Designing a minibinder against a DUF6265 protein

The target is a DUF6265 domain-containing protein from Sphingomicrobium.

Target sequence: MLAPILALFLFAAHPGHDGGLEEVPTQTALEHAAWMEGRWVGTGMGGDVEEVWSPAQGGQMVGHLTYARDGKVIFYELMLLRPSEGALEMLVKHFDGDFTAWEEKDEWIRFAPETTDPGVLLFKGLTIFHDAGRMDATVRMKQADGSVKDVLFQLERAE

Starting binder sequence: MVELDEDPEDVIAFLTGVAFIAARNGRVSRSELRALRHLVRAARNIEFTEEEAEALKKTREAFREYKETGSESALDKAIEALEEVAEE

The two are predicted to dock like this:
């Protein structure tokens, strides 16, 4: 288990507070995330990332992520992106390469909503910018020594 | 176009961190969020206009002051510097 991943779990559980921006209507918030549909490939934490998102259906988007290093899958994610508190929330469950789940069956990691805008999705502990098929996602992770580190994932649409 | 002597990855991490802090504190407009997105694009492509490079420099200086002092007026200055490149 990588220490930065463990630190993410501890930090991302931060309660949300309205940042003073107007709430985003539910359909508008999902439309601000519509660009995520498709397959994305890139890097982060010294490894390779692949992320795939389905189009919005049933009022949310569903995605999955594979993180690999040196040609070996280290972990998978199943992700939900859906309206919450006037913006969007991101929910995540993790699995080891052997498919053993990290979270209990009724638990998950939650990135609570802040706001959305065209090409911008802001959450507590996660920021995502998009432009022209390139996505930069920054995850705020608390390290074992108590310090905070922002980890950048850079992805491009793969078709 | 203006070259910066920082890694684009470091600039992008800085800009996304500013967005996170500003949004949490209720101190960023939607036009400023769009300006941040444009600066992230510029950093990724190493293609800064003079105006974008100046805005980034001002934002960094003010945000450093905020980090050192906790001053809310310094955070306001960091965010206001973005208005110079904001687009609708």
């Amino acid at each position: 288990m990588l220490a930065p991943i463990l630190a993410l779990f501890l930090f991302a559980a931060h309660p949300g507070h309205d940042g003073g921006l107007e709430e985003v209507p539910t359909q508008t918030a999902l439309e601000h995330a519509a660009w995520m549909e498709g397959r994305w490939v890139g890097t982060g934490m010294g490894g390779d990332v692949e992320e795939v998102w389905s189009p919005a259906q049933g009022g949310q988007m569903v995605g999955h992520l594979t993180y690999a290093r040196d040609g070996k899958v280290i972990f998978y994610e199943l992700m939900l992106l859906r309206p919450s508190e006037g913006a969007l929330e991101m929910l995540v469950k993790h699995f080891d390469g052997d498919f053993t789940a990290w979270e209990e069956k009724d638990e998950w990691i939650r990135f609570a909503p802040e706001t959305t805008d065209p090409g911008v999705l802001l959450f507590k502990g996660l920021t995502i910018f998009h432009d022209a098929g390139r996505m930069d996602a920054t995850v705020r992770m608390k390290q074992a020594d108590g310090s905070v580190k922002d980890v950048l994932f850079q992805l491009e649409r793969a078709e | 176009m203006v070259e910066l002597d920082e890694d684009p990855e470091d600039v992008i991490a800085f800009l996304t961190g500013v967005a996170f802090i500003a949004a949490r504190n209720g101190r960023v407009s939607r036009s400023e969020l769009r300006a941040l997105r444009h600066l992230v694009r510029a950093a990724r492509n190493i293609e800064f206009t003079e105006e974008e490079a100046e805005a980034l420099k001002k934002t960094r200086e003010a945000f450093r002051e905020y980090k050192e002092t906790g001053s809310e007026s310094a955070l306001d200055k960091a965010i206001e510097a973005l208005e110079e490149v904001a687009e609708e």

Every structure and binding effect described here is computed rather than measured.

Problem 1. How does the starting design, the first parent, respond to R27L in a loop with R30K and R34N in helix 2?

Solution. The calculation disfavors this variant and cannot place it reliably. In the parent, Arg30 hydrogen-bonds to target Thr115 and the backbone of Glu22 and Thr116, and both Arg30 and Arg34 form salt bridges with target Asp117. Binder Arg27 has no lasting contact, so the helix mutations are the likelier cause.

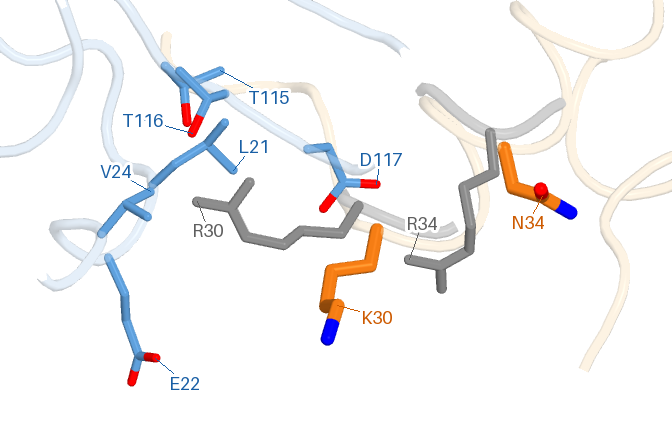
R30K and R34N overlaid on the parent's pose near target Glu22, Thr115 and Asp117, with old side chains gray, new ones orange and target residues blue. These views use one predicted model apiece and draw its polar contacts as dashes; some don't hold up in repeat predictions, and the text doesn't count them.

Problem 2. What follows from R30L, R34H and N45Y, all in helix 2?

Solution. Binding is predicted to diminish, and the binder's position becomes uncertain. Leucine cannot reproduce the polar bonds of binder Arg30, histidine is mostly uncharged, and the hydrogen bond from Asn45 to target Arg134 is also at risk.

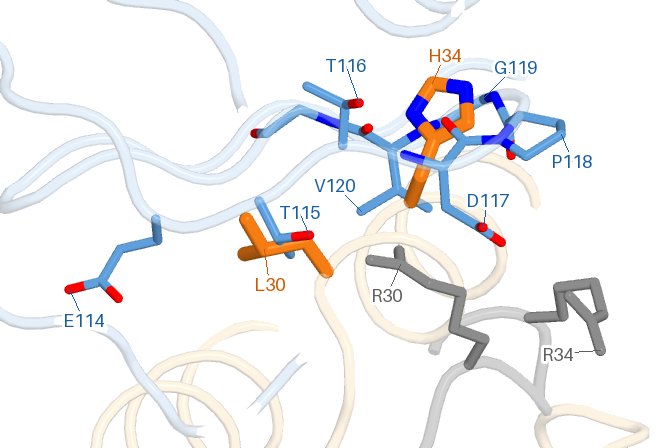
R30L and R34H overlaid on the parent's pose near target Thr115, Thr116 and Asp117.

Problem 3. What does R34Y do alone?

Solution. The modelled interface deteriorates, leaving no dependable binding geometry. Tyrosine lacks the charge that pairs with target Asp117, and its ring may also fit poorly.

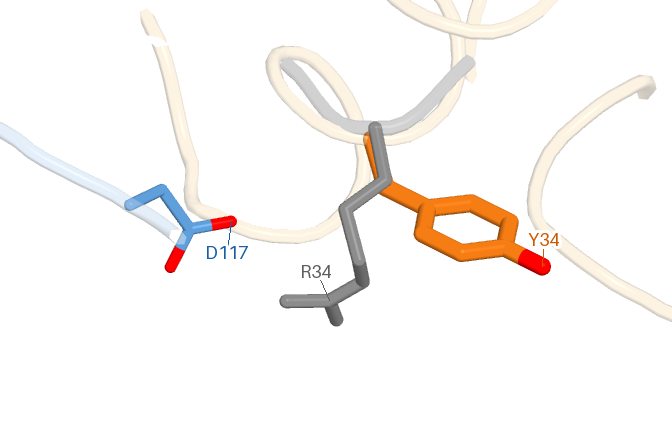
R34Y beside target Asp117.

Problem 4. How do F20L in helix 1 and L36W in helix 2 fare?

Solution. The pair is disfavored by the calculation, with no clear docking arrangement. The parent's Phe20 rests against target Lys124, Gly125 and Arg140, and its Leu36 against target Phe129. Lost coverage at the first site or crowding at the second could be responsible.

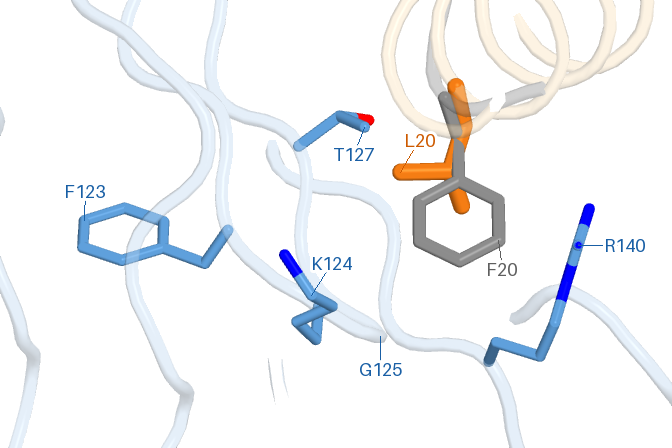
F20L overlaid on the parent's pose near target Lys124, Gly125 and Arg140.

Problem 5. What happens when I12V in helix 1 accompanies R30M?

Solution. These mutations are predicted to diminish binding, and the new contacts are uncertain. Valine shortens binder Ile12, which lies against target Asp136 and Leu152. Methionine keeps much of arginine's length but lacks its charge and hydrogen-bond donors.

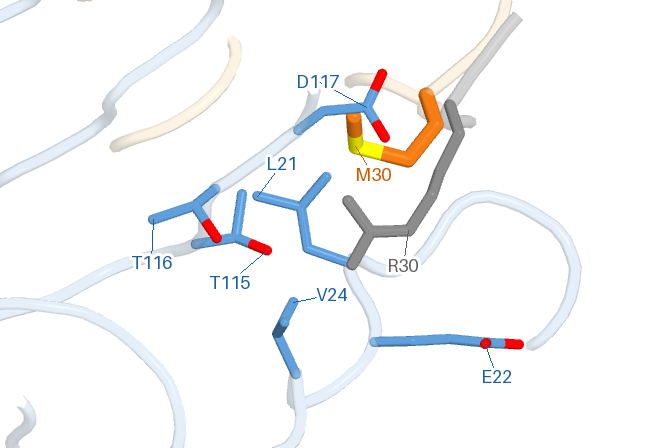
R30M near target Glu22, Thr115, Thr116 and Asp117.

Problem 6. What is the effect of R37I in helix 2?

Solution. The calculation disfavors it and finds no convincing placement. Binder Arg37 touches target Gly119, Val120 and Phe129, hydrogen-bonds to the Pro118 backbone and pairs with Asp131. Isoleucine cannot make those polar bonds, and its branching near the backbone may suit the site poorly.

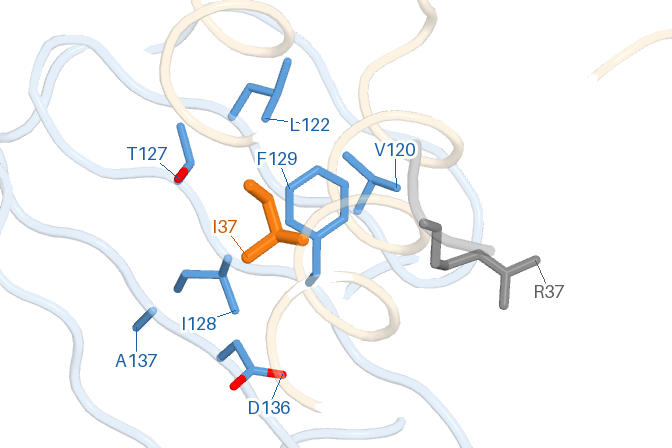
R37I overlaid on the parent's pose near target Val120, Leu122 and Phe129.

Problem 7. How does a variant with E9K and A23N in helix 1, plus L36H, compare?

Solution. Its modelled interface deteriorates and is poorly defined. In the parent, Glu9 contacts target Leu152, Ala23 grazes target Glu114 and Leu122, and Leu36 meets target Phe129. Placing polar groups against nonpolar surface may be costly, although the charge reversal could also matter.

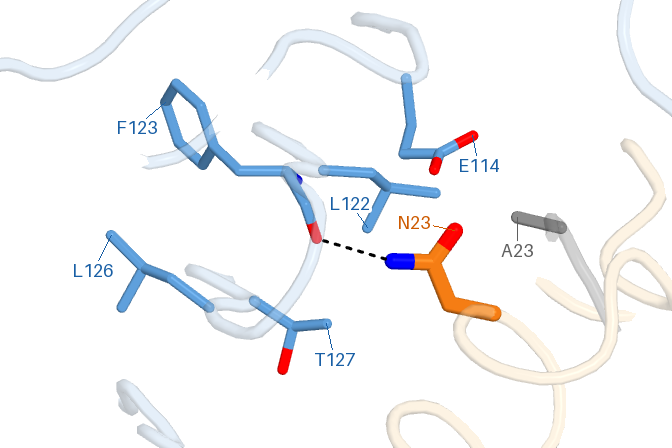
A23N near target Glu114 and Leu122.

Problem 8. What does F20M do?

Solution. It is predicted to boost binding, and this variant becomes the parent. Where phenylalanine met target Lys124, Gly125 and Arg140, methionine lies along Gly125, Leu126 and Thr127. Its flexible chain probably follows the strand better than a rigid ring. Binder Arg41 also gains a salt bridge with target Asp131.

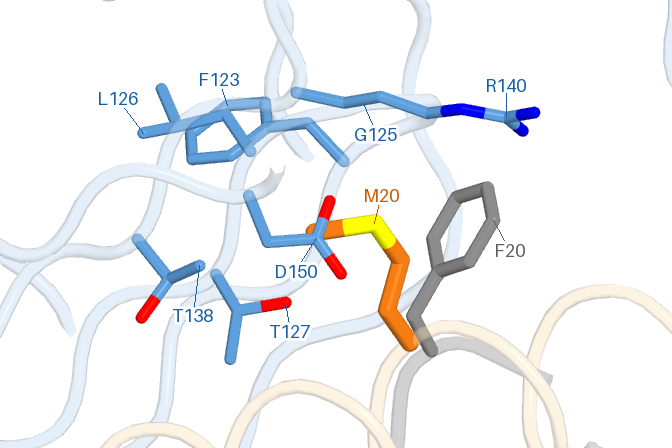
F20M near target Gly125, Leu126 and Thr127.

Problem 9. What comes of A19R in helix 1 together with L36V?

Solution. Predicted binding diminishes, and no trustworthy arrangement emerges. Binder Ala19 and Leu36 both touch target Phe129. A bulky charge beside that ring, a shorter side chain against it, or both may spoil the fit.

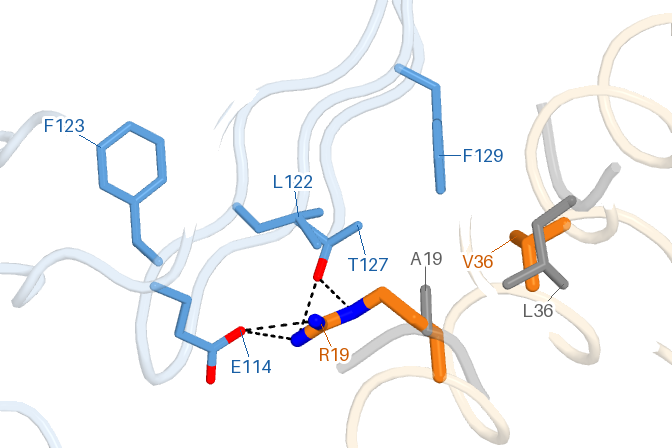
A19R and L36V near target Leu122, Thr127 and Phe129.

Problem 10. How do G17S and R24E, both in helix 1, affect the design?

Solution. The modelled interface improves greatly, and both mutations are carried forward. The parent's Arg24 sits near the similarly charged target Arg140, whereas Glu24 forms a salt bridge with it and touches target Lys124. Binder residue 17 only brushes target Asp150 before and after. Turning repulsion into attraction is thus the likely explanation, though R24E is not tested alone. The gain comes despite binder Arg34 losing its bridge to target Asp117.

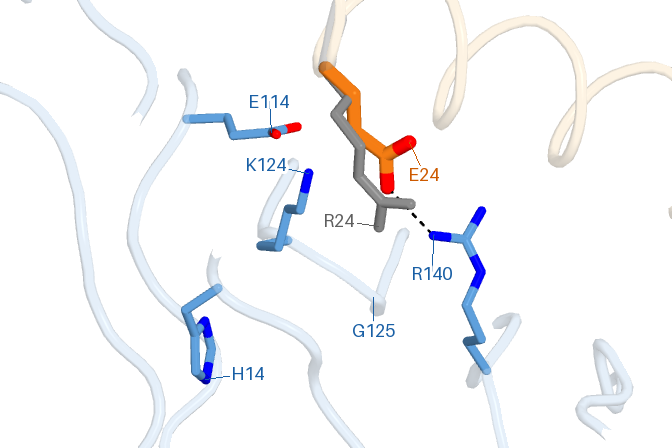
R24E near target Lys124 and Arg140.

Problem 11. What results from A19D with the loop mutation V28I?

Solution. The calculation strongly disfavors this variant. Binder residue 19 trades target Phe129 for Leu122, and binder Thr16 and Arg37 also lose Phe129. Ile28 reaches target Leu21 and Leu122, where valine only skimmed Leu21. The cost of a carboxylate against nonpolar surface plausibly outweighs that added contact.

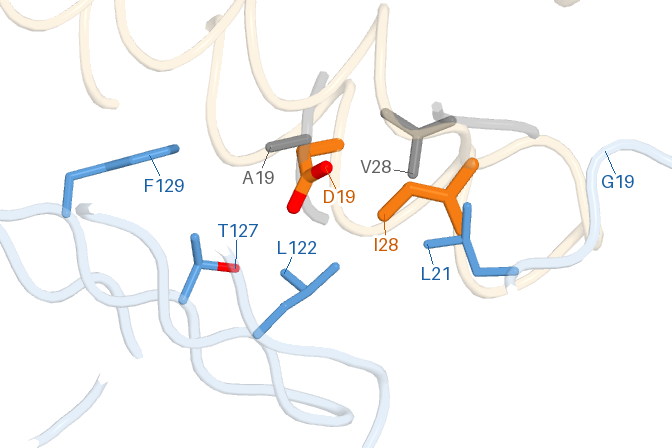
V28I and A19D near target Leu21, Leu122 and Phe129.

Problem 12. What does T16A in helix 1 change?

Solution. It is favored by the calculation and joins the parent. Threonine touched target Phe129 and hydrogen-bonded to Thr138, while alanine nestles against Thr127 and Thr138. Binder Val28 gains contact with target Leu21, although binder Ala19 and Arg37 lose Phe129. A smaller side chain may let the helix settle enough to repay the lost hydrogen bond.

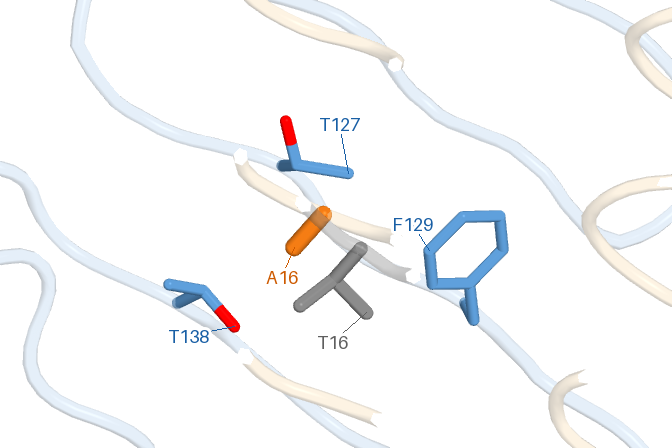
T16A near target Thr127, Phe129 and Thr138.

Problem 13. How does R37L fare alongside the loop mutations S29G and I46N?

Solution. Together they are predicted to boost binding, and all are kept. Leu37 gives up arginine's hydrogen bond to target Pro118, retains Gly119 and Val120, and reaches Phe129. Binder Arg34 regains its bridge to target Asp117. Neither loop position steadily touches the target before or after, which points to leucine without proving it. Leucine generally suits helices better than isoleucine, but R37I was also tried in a different parent.

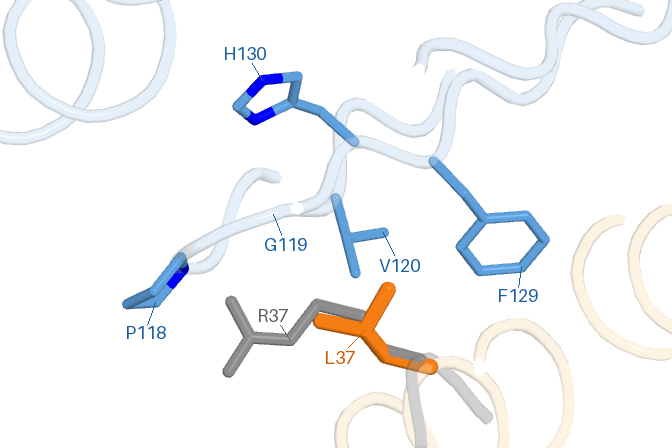
R37L near target Gly119, Val120 and Phe129.

Problem 14. What happens with E24D and R34N?

Solution. The modelled interface deteriorates, so the parent stays. The shorter Asp24 pairs with target Lys124 instead of Arg140 and approaches the negative Glu114. Asn34 loses the bridge to target Asp117, and binder Arg30 loses its hydrogen bonds to target Thr115 and Thr116. Either mutation could account for the decline.

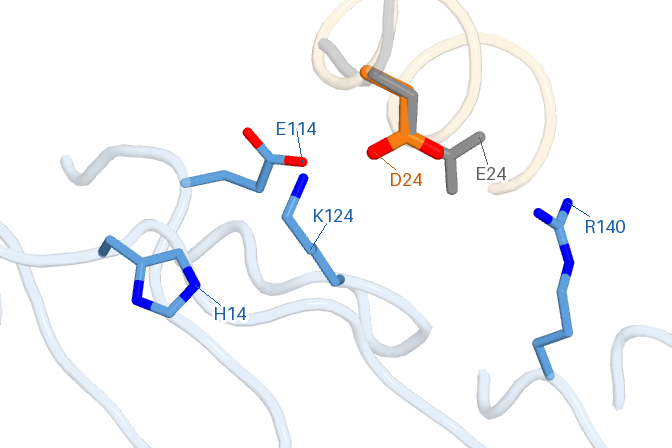
E24D near target Glu114, Lys124 and Arg140.

Problem 15. What is the effect of I12L and M20Y with L33M in helix 2?

Solution. Binding is predicted to diminish sharply. Leu12 keeps the contacts with target Asp136 and Leu152. Tyr20 loses target Leu126, Thr127 and Thr138 and sits against Lys124, Gly125 and Arg140, as phenylalanine did. Met33 presses on the target around Thr115, Asp117 and Val120, which leucine only grazed, while binder Arg30 loses its hydrogen bonds there. Both the ring and the disturbance of Arg30 are plausible causes.

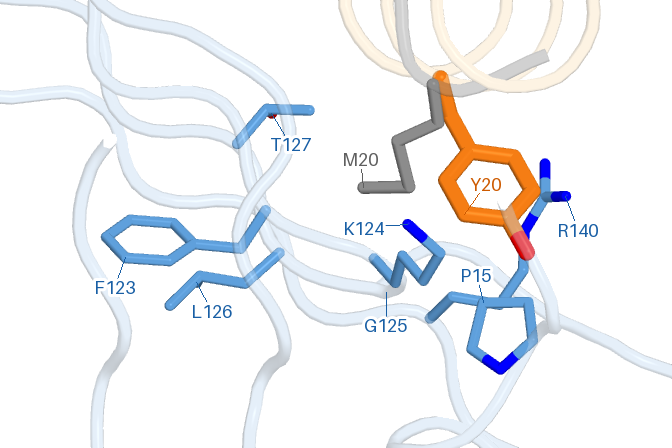
M20Y near target Lys124, Gly125, Thr127 and Arg140.

The best design is the variant from Problem 13, which the calculation strongly favors over the start. It carries T16A, G17S, F20M, R24E, S29G, R37L and I46N, and its interface is predicted with confidence.

Final binder sequence: MVELDEDPEDVIAFLASVAMIAAENGRVGRSELRALLHLVRAARNNEFTEEEAEALKKTREAFREYKETGSESALDKAIEALEEVAEE

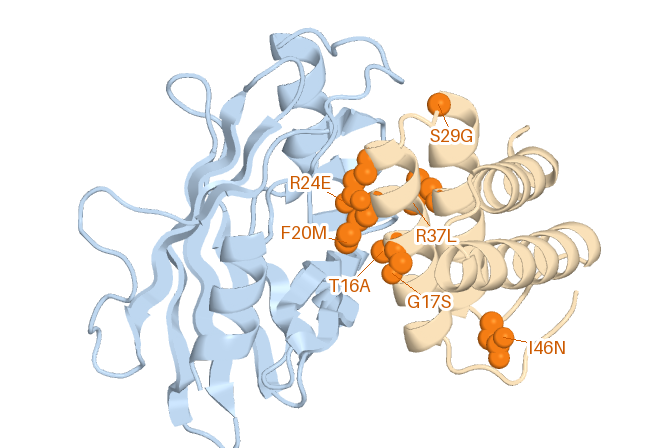
The final complex, with the target pale blue, the binder pale orange and side chains that differ from the start as orange spheres.

On binder helix 1, the predictions favor a small Ala16 against target Thr127 and Thr138, a flexible Met20 along target Gly125 to Thr127, and Glu24, an acid long enough to reach target Arg140. Binder Glu9 and Ile12 cover target Leu152, and Ser17 hydrogen-bonds to target Asp150 in the final model.

On helix 2, they favor nonpolar Leu36, Leu37 and Val40 around target Phe129, flanked by arginines. Binder Arg30 and Arg34 pair with target Asp117, Arg41 with target Asp131, and Arg44 with target Asp136.

The predictions argue against charge at binder position 19, an aromatic ring at 20, positive charge at 24, and replacing Arg30, Arg34 or Leu36. Most of these warnings rest on combined mutations, so they are less certain than the lessons of F20M, T16A and R34Y, each tested alone.